# Fitting a minibinder to a cyanobacterial mobile element protein

This site on a mobile element protein from Cyanophyceae posed a mixed chemical problem: exposed strand backbone needed hydrogen-bond partners, while nearby hydrophobic patches lay among charged side chains that are costly to strip of water.

Target: MLIIDEADRLKPKTFADVRDIYDLGIAVVLVGTERLDTVIKKDEQVYNRFRACYSFGTLTGNSLIKVVEIWEKQVLCLPLPSNLAQKSMMQVIAQSTRGYIGLIDMILKEAAIRTLQKGNKKIDLNTLKEVAQEYK

Starting 74-residue binder: QRRRSRYAGRNMRIWIAQFRNPNGEPMSLREVVEELAREHGLYDPFIDYIDSVEDEEDEEEAAKIYLALILLNA

Predicted starting complex, target first:
């Protein structure tokens, strides 16, 4: 399976090559910003092959909780549970990330790194607030 | 920071070439993510995660979340 990040920056000739790779039986995943939709839709032959589109807009409520939970469990992997889905933590996370998946990933990873640098085994609220403040 | 910063204040868009089984029927998002997880050594963690989802409508959202996890961390 071929993953192409920043695919919204590919030139039209390169998109023709992507189509040809798919036609050889190689599955392709294109990743980019909102502009990617426009670039794909301009080429009918590419668009006919790439009909499944998924978007990560701003995450709120239960969706944000679910993302935080799976990041804590499988991405951060700290020695002790941080319980990041608790109300006080979620308030900081929601405010600092504004629900963007990329900010969630960056802020939680930085909080985990600082936690380990302090010699701690779980993220506390103060460390999370310190990281969140830097992403204002 | 280059890849992750592009999505730090922007919506992430994912376009997938339609995967088909030998009968020509499209694969579900769960099936696509399962294959990606397998290729990245994440099959068992993905199965543990997705099997914990109670509602079928929530399963597709759960698969989409895990797709983002793979793309941001693989």
């Amino acid at each position: 399976m071929l993953i192409i990040d920043e695919a919204d920056r590919l030139k039209p000739k390169t998109f023709a090559d992507v189509r040809d790779i798919y036609d050889l039986g190689i599955a392709v995943v294109l990743v980019g910003t909102e502009r990617l939709d426009t670039v794909i839709k301009k080429d009918e032959q590419v668009y006919n092959r790439f009909r499944a589109c998924y978007s990560f807009g701003t995450l709120t409520g239960n969706s944000l909780i679910k993302v935080v939970e799976i990041w804590e469990k499988q991405v951060l992997c700290l020695p002790l549970p941080s319980n990041l889905a608790q109300k006080s933590m979620m308030q900081v996370i929601a405010q600092s990330t504004r629900g963007y998946i990329g900010l969630i990933d960056m802020i939680l990873k930085e909080a985990a790194i600082r936690t380990l640098q302090k010699g701690n085994k779980k993220i506390d609220l103060n460390t999370l607030k310190e990281v969140a403040q830097e992403y204002k | 920071q280059r890849r992750r910063s592009r999505y730090a204040g922007r919506n992430m868009r994912i376009w997938i070439a339609q995967f088909r089984n030998p009968n020509g029927e499209p694969m579900s998002l769960r099936e696509v993510v399962e294959e990606l997880a397998r290729e990245h050594g994440l099959y068992d963690p993905f199965i543990d995660y997705i099997d914990s989802v109670e509602d079928e409508e929530d399963e597709e959202e759960a698969a989409k979340i895990y797709l983002a996890l793979i793309l941001l961390n693989a």

All structures and outcomes were computed rather than measured, so every effect on binding is a prediction. Each variant carried binder substitutions made on the parent, the best design up to that point.

## 1. Trp15→Phe

Trp15, on the binder's strand, lay against target Leu36, Ile40, Phe50 and their neighbours and hydrogen-bonded to Asp37. The variant tied with the parent and was not kept. Phenylalanine lost that bond and the contacts with target Lys41 and Tyr47, but the remaining packing and backbone pairing apparently sufficed.

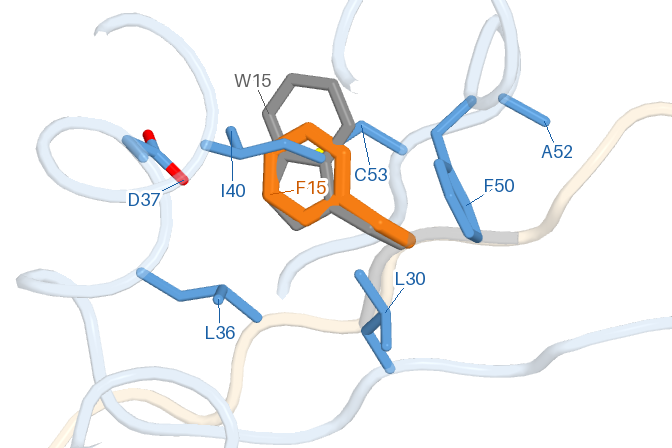
Trp15→Phe, with the old side chain gray, the new one orange, and target residues including Leu36, Asp37 and Phe50 blue. These views use one predicted model apiece and draw its polar contacts as dashes; the description keeps to bonds found in a majority of the models.

## 2. Ile14→Tyr

Strand residue Ile14 paired with the backbone of target Tyr54 and touched Phe56. By the score, tyrosine was inferior. It added contacts with target Val31 and Tyr54, while binder Tyr7 lost Val31 and binder Asn11 lost its packing. The larger ring may have displaced its neighbours.

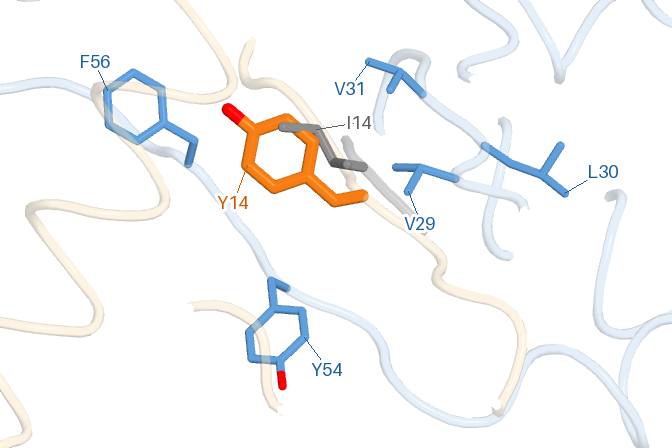
Ile14→Tyr with target Val31, Tyr54 and Phe56.

## 3. Arg4→Ser

Arg4, in the binder's first helix, rested on target Met106 near the positively charged Lys109. This variant was superior by the score and became the parent. Serine kept Met106, reached target Gly102 and hydrogen-bonded to Asp105. The new bond and relief of charge repulsion both plausibly helped.

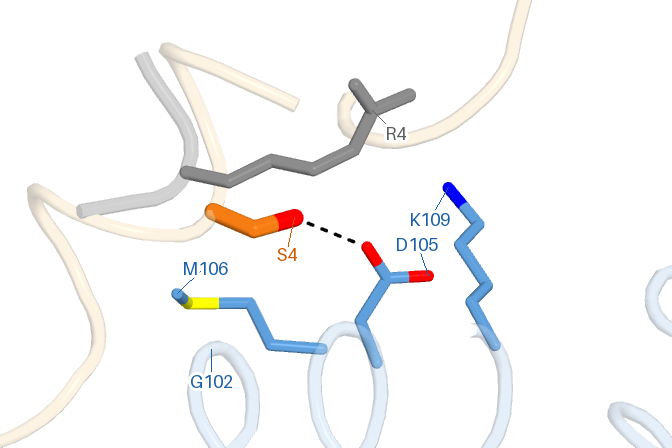
Arg4→Ser with target Gly102, Asp105, Met106 and Lys109.

## 4. Ser5→Gly and Asn73→Val

Ser5, in the first helix, touched target Met106; Asn73, in the fourth, met target Val75 and hydrogen-bonded to Lys109. The pair proved inferior by the score. Glycine only grazed Met106, and valine kept Val75 without the bond. Losing that bond or loosening the first helix could have been responsible, but neither substitution was tested alone.

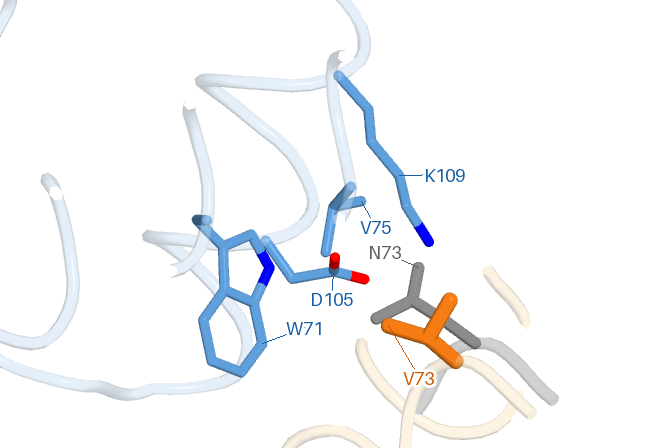
Asn73→Val with target Trp71, Val75 and Lys109.

## 5. Ile16→Met

Strand residue Ile16 contacted target Val29 and Tyr54 and paired with the Ala52 backbone. The score hardly moved, and the parent stayed. Methionine preserved these interactions, suggesting that a flexible hydrophobic chain could replace a branched one here.

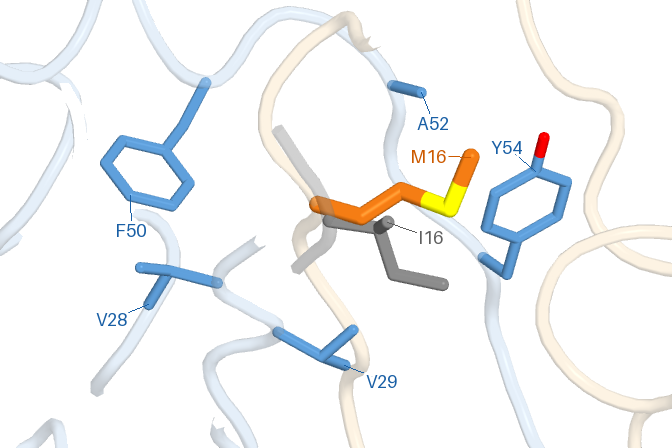
Ile16→Met with target Val29, Ala52 and Tyr54.

## 6. Ser5→Gln and Leu72→Ile

Binder Ser5 lay against target Met106, and fourth-helix Leu72 against target Asp105. Together the substitutions scored level with the parent and were set aside. Glutamine scarcely reached Met106, while isoleucine added target Ile101. Either both mattered little or their effects cancelled.

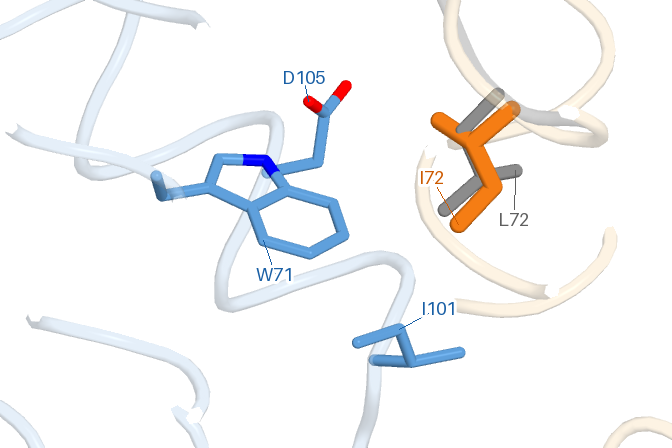
Leu72→Ile with target Trp71, Ile101 and Asp105.

## 7. Val32→Asp

Val32, in the binder's second helix, touched target Met1. The variant was comparable by the score, so valine remained. Aspartate nearly lost the contact, suggesting that this packing at the target's terminus contributed little.

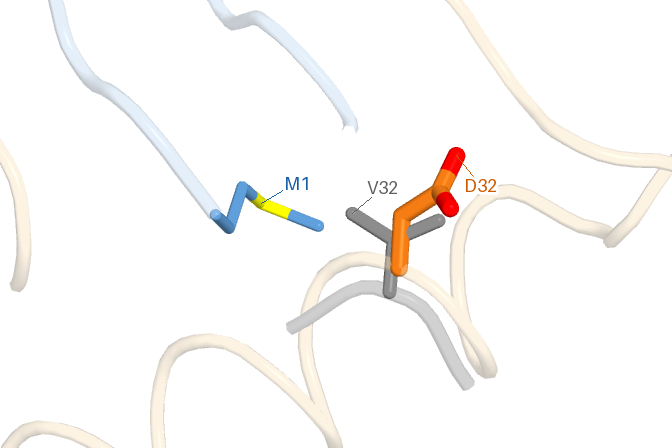
Val32→Asp beside target Met1.

## 8. Arg10→Gln

Binder loop residue Arg10 leaned on target Thr33. The result was a tie, leaving the parent in place. Glutamine made the same contact, which apparently needed no positive charge.

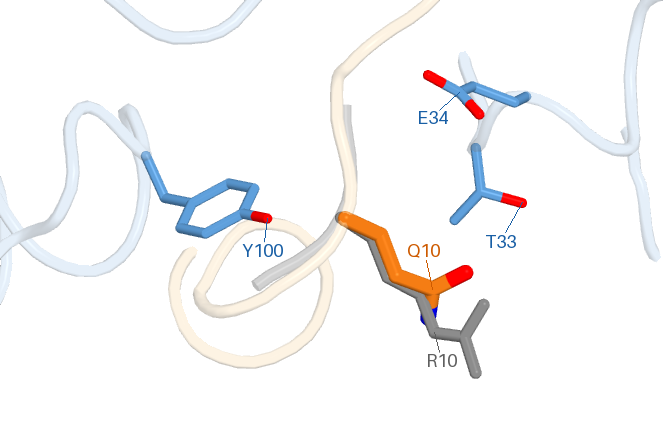
Arg10→Gln with target Thr33, Glu34 and Tyr100.

## 9. Ala17→Pro

Ala17, at the end of the binder's strand, touched target Tyr22 and Phe50 and paired with the Val28 backbone. Proline was neither superior nor inferior and was not retained. Lacking an amide hydrogen, it kept the packing but lost the backbone bond. The contacts did not explain why this cost nothing evident.

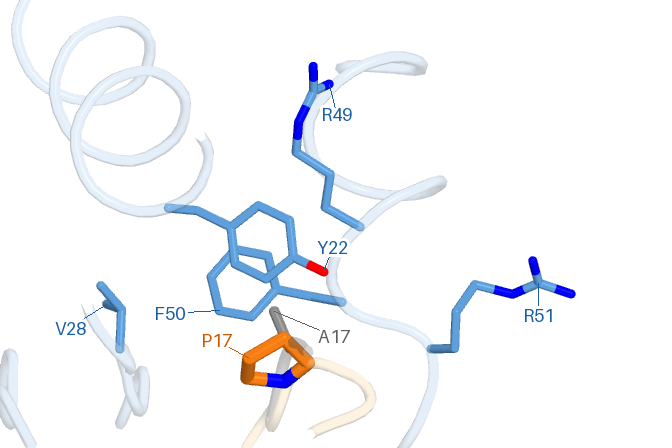
Ala17→Pro with target Tyr22, Val28 and Phe50.

## 10. Leu36→Phe

The binder's Leu36, in the second helix, covered target Met1 and Ile3. The score was essentially unchanged, and leucine stayed. The ring met the same partners while binder Leu71 lost Ile3, so the extra bulk seemed to buy nothing.

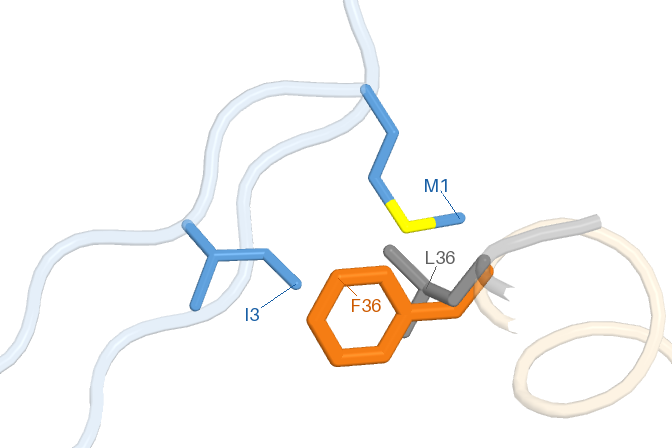
Leu36→Phe with target Met1 and Ile3.

## 11. Pro45→Ser

Pro45, in the binder's third helix, hydrogen-bonded through its backbone to target Gln74. This variant matched the parent without replacing it. Serine kept the bond, which presumably did not depend on the proline ring.

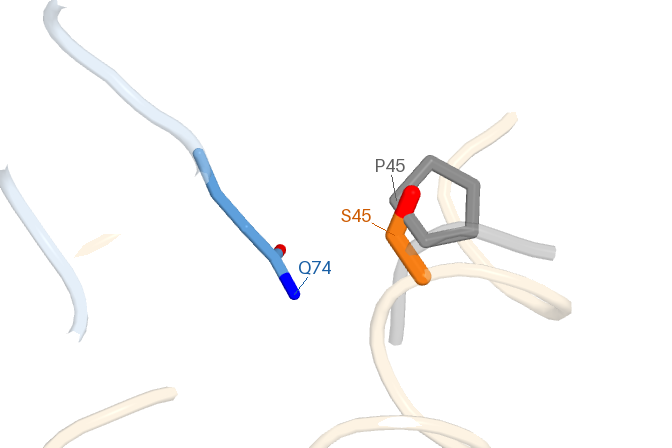
Pro45→Ser beside target Gln74.

## 12. Arg3→Lys and Glu39→Gln

First-helix Arg3 formed a salt bridge with target Asp5, and second-helix Glu39 hydrogen-bonded to the target's Met1 backbone. By the score the pair made no clear difference, and neither was kept. Both interactions disappeared, though glutamine still touched Met1. A new salt bridge from binder Asp48 to target Lys73 may have compensated.

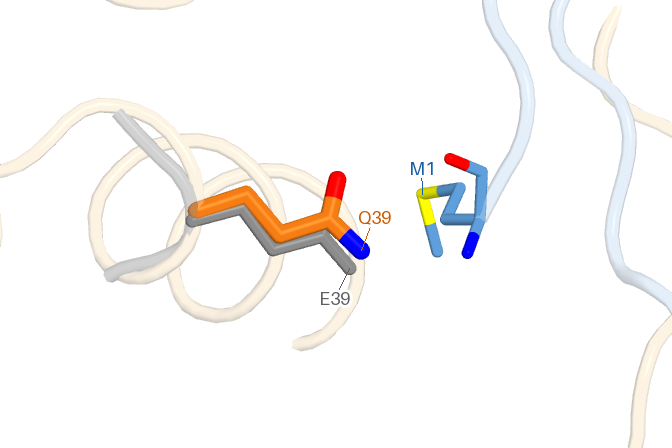
Glu39→Gln beside target Met1.

## 13. Leu69→Phe

Leu69, in the binder's fourth helix, nestled among target Ile70, Trp71 and Val75. The variant was far inferior by the score. Phenylalanine added target Gln74, but binder Pro45 lost its bond to that residue, binder Asp58 its salt bridge to target Lys66, and binder Tyr66 its contact with Ile70. The ring probably crowded a snug site and shifted the surrounding helices.

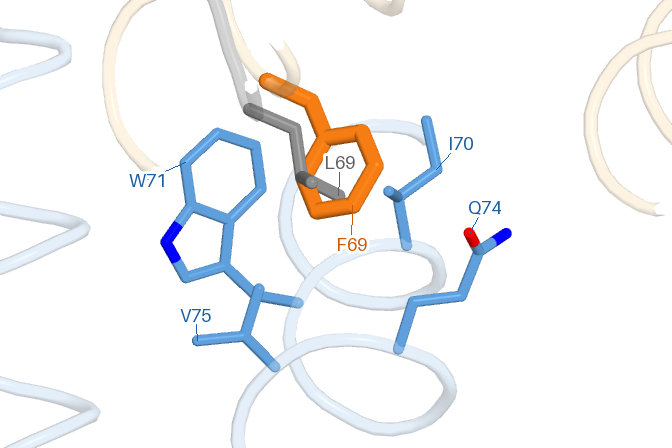
Leu69→Phe with target Ile70, Trp71, Gln74 and Val75.

## 14. Tyr49→Phe

Third-helix Tyr49 sat against target Ile70. The variant scored on a par with the parent, which was retained. Phenylalanine held the same contact, so the hydroxyl appeared dispensable.

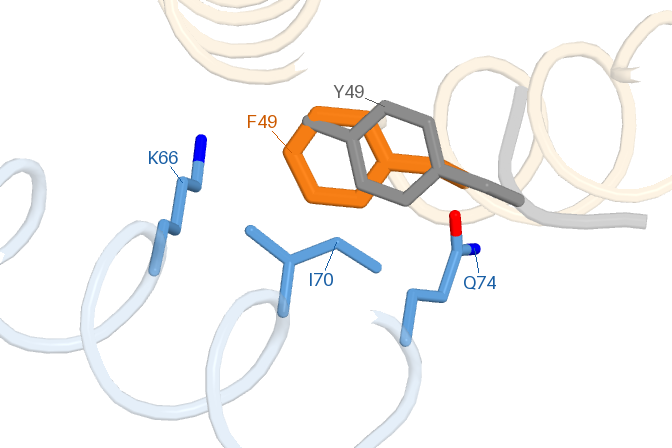
Tyr49→Phe with target Lys66, Ile70 and Gln74.

## 15. Gly9→Asn and Tyr66→Leu

Binder loop residue Gly9 brushed target Tyr100; fourth-helix Tyr66 contacted target Ile70 and Gln74, hydrogen-bonding to the latter. The score marked this combination as inferior. Asparagine remained marginal, while leucine lost Gln74 and hardly reached Ile70. Binder Pro45 also lost its Gln74 bond. Poorer engagement of Gln74 was a plausible cause, although the loop substitution could also have contributed.

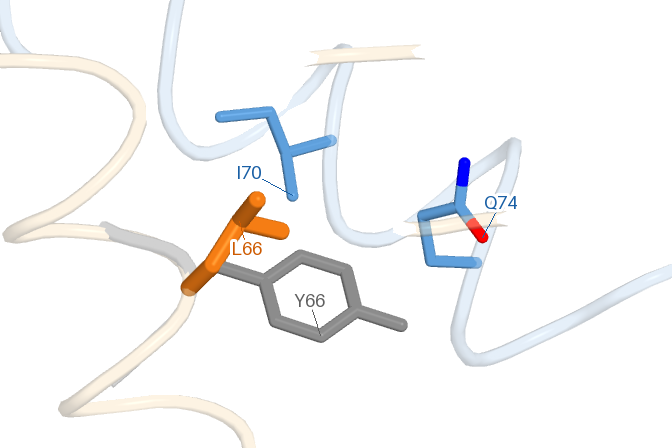
Tyr66→Leu with target Ile70 and Gln74.

## 16. Asn11→Ser and Ala17→Thr

Binder loop residue Asn11 touched target Glu34, Phe56 and Gly57; strand residue Ala17 met target Tyr22 and Phe50 and paired with Val28. Superior by the score, this variant became the parent. Serine kept only Glu34. Threonine preserved alanine's interactions, packed against Val28 and added a hydrogen bond to its backbone. That bond and threonine's preference for strands may have helped, but the substitutions were not tested separately.

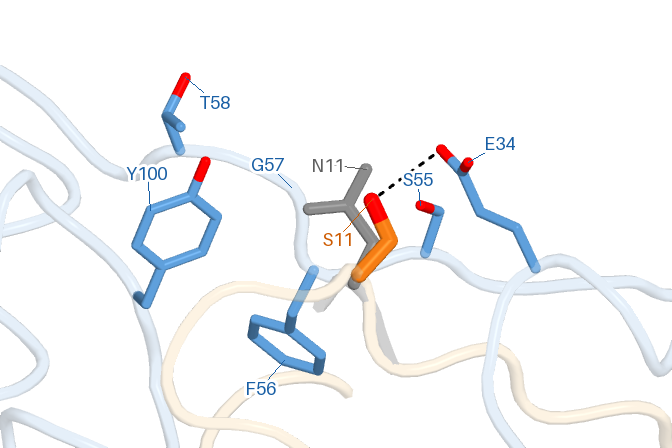
Asn11→Ser with target Glu34, Phe56 and Gly57.

## The resulting design

Variant 16 was the best overall, carrying Arg4→Ser, Asn11→Ser and Ala17→Thr. It was superior to the start by the score, and its interface was predicted with confidence.

Final binder: QRRSSRYAGRSMRIWITQFRNPNGEPMSLREVVEELAREHGLYDPFIDYIDSVEDEEDEEEAAKIYLALILLNA

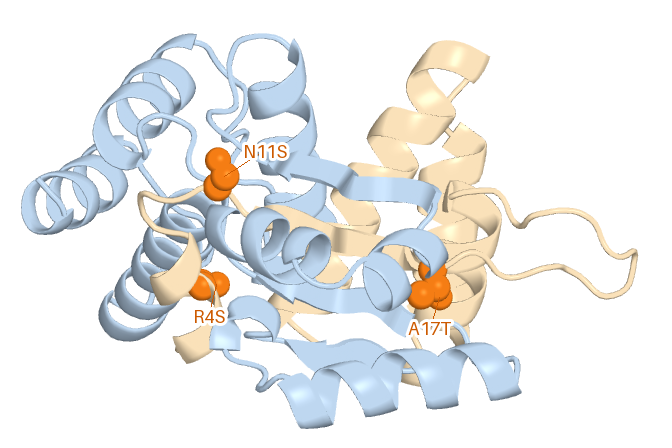
The final complex, with the target pale blue, the binder pale orange and side chains that differ from the start as orange spheres.

## What the predictions favored

The modelled interface rested on binder strand residues 12–17, paired with the target's backbone on both sides. The predictions favored hydrophobic side chains there: Met12, isoleucine over tyrosine at 14, tryptophan or phenylalanine at 15, and isoleucine or methionine at 16. Binder Arg13 supplied a salt bridge to target Asp37 but, like Met12, was never varied.

Small hydroxyl-bearing residues were favored at binder position 4, where serine replaced a positive charge near target Lys109, and jointly at 11 and 17. Along the fourth helix, the preferred set was Leu69 in the hydrophobic patch, with Tyr66 and Asn73 hydrogen-bonding to target Gln74 and Lys109, though the evidence for those two came from paired substitutions. The predictions argued against aromatic bulk at binder position 14 and, most strongly, at 69.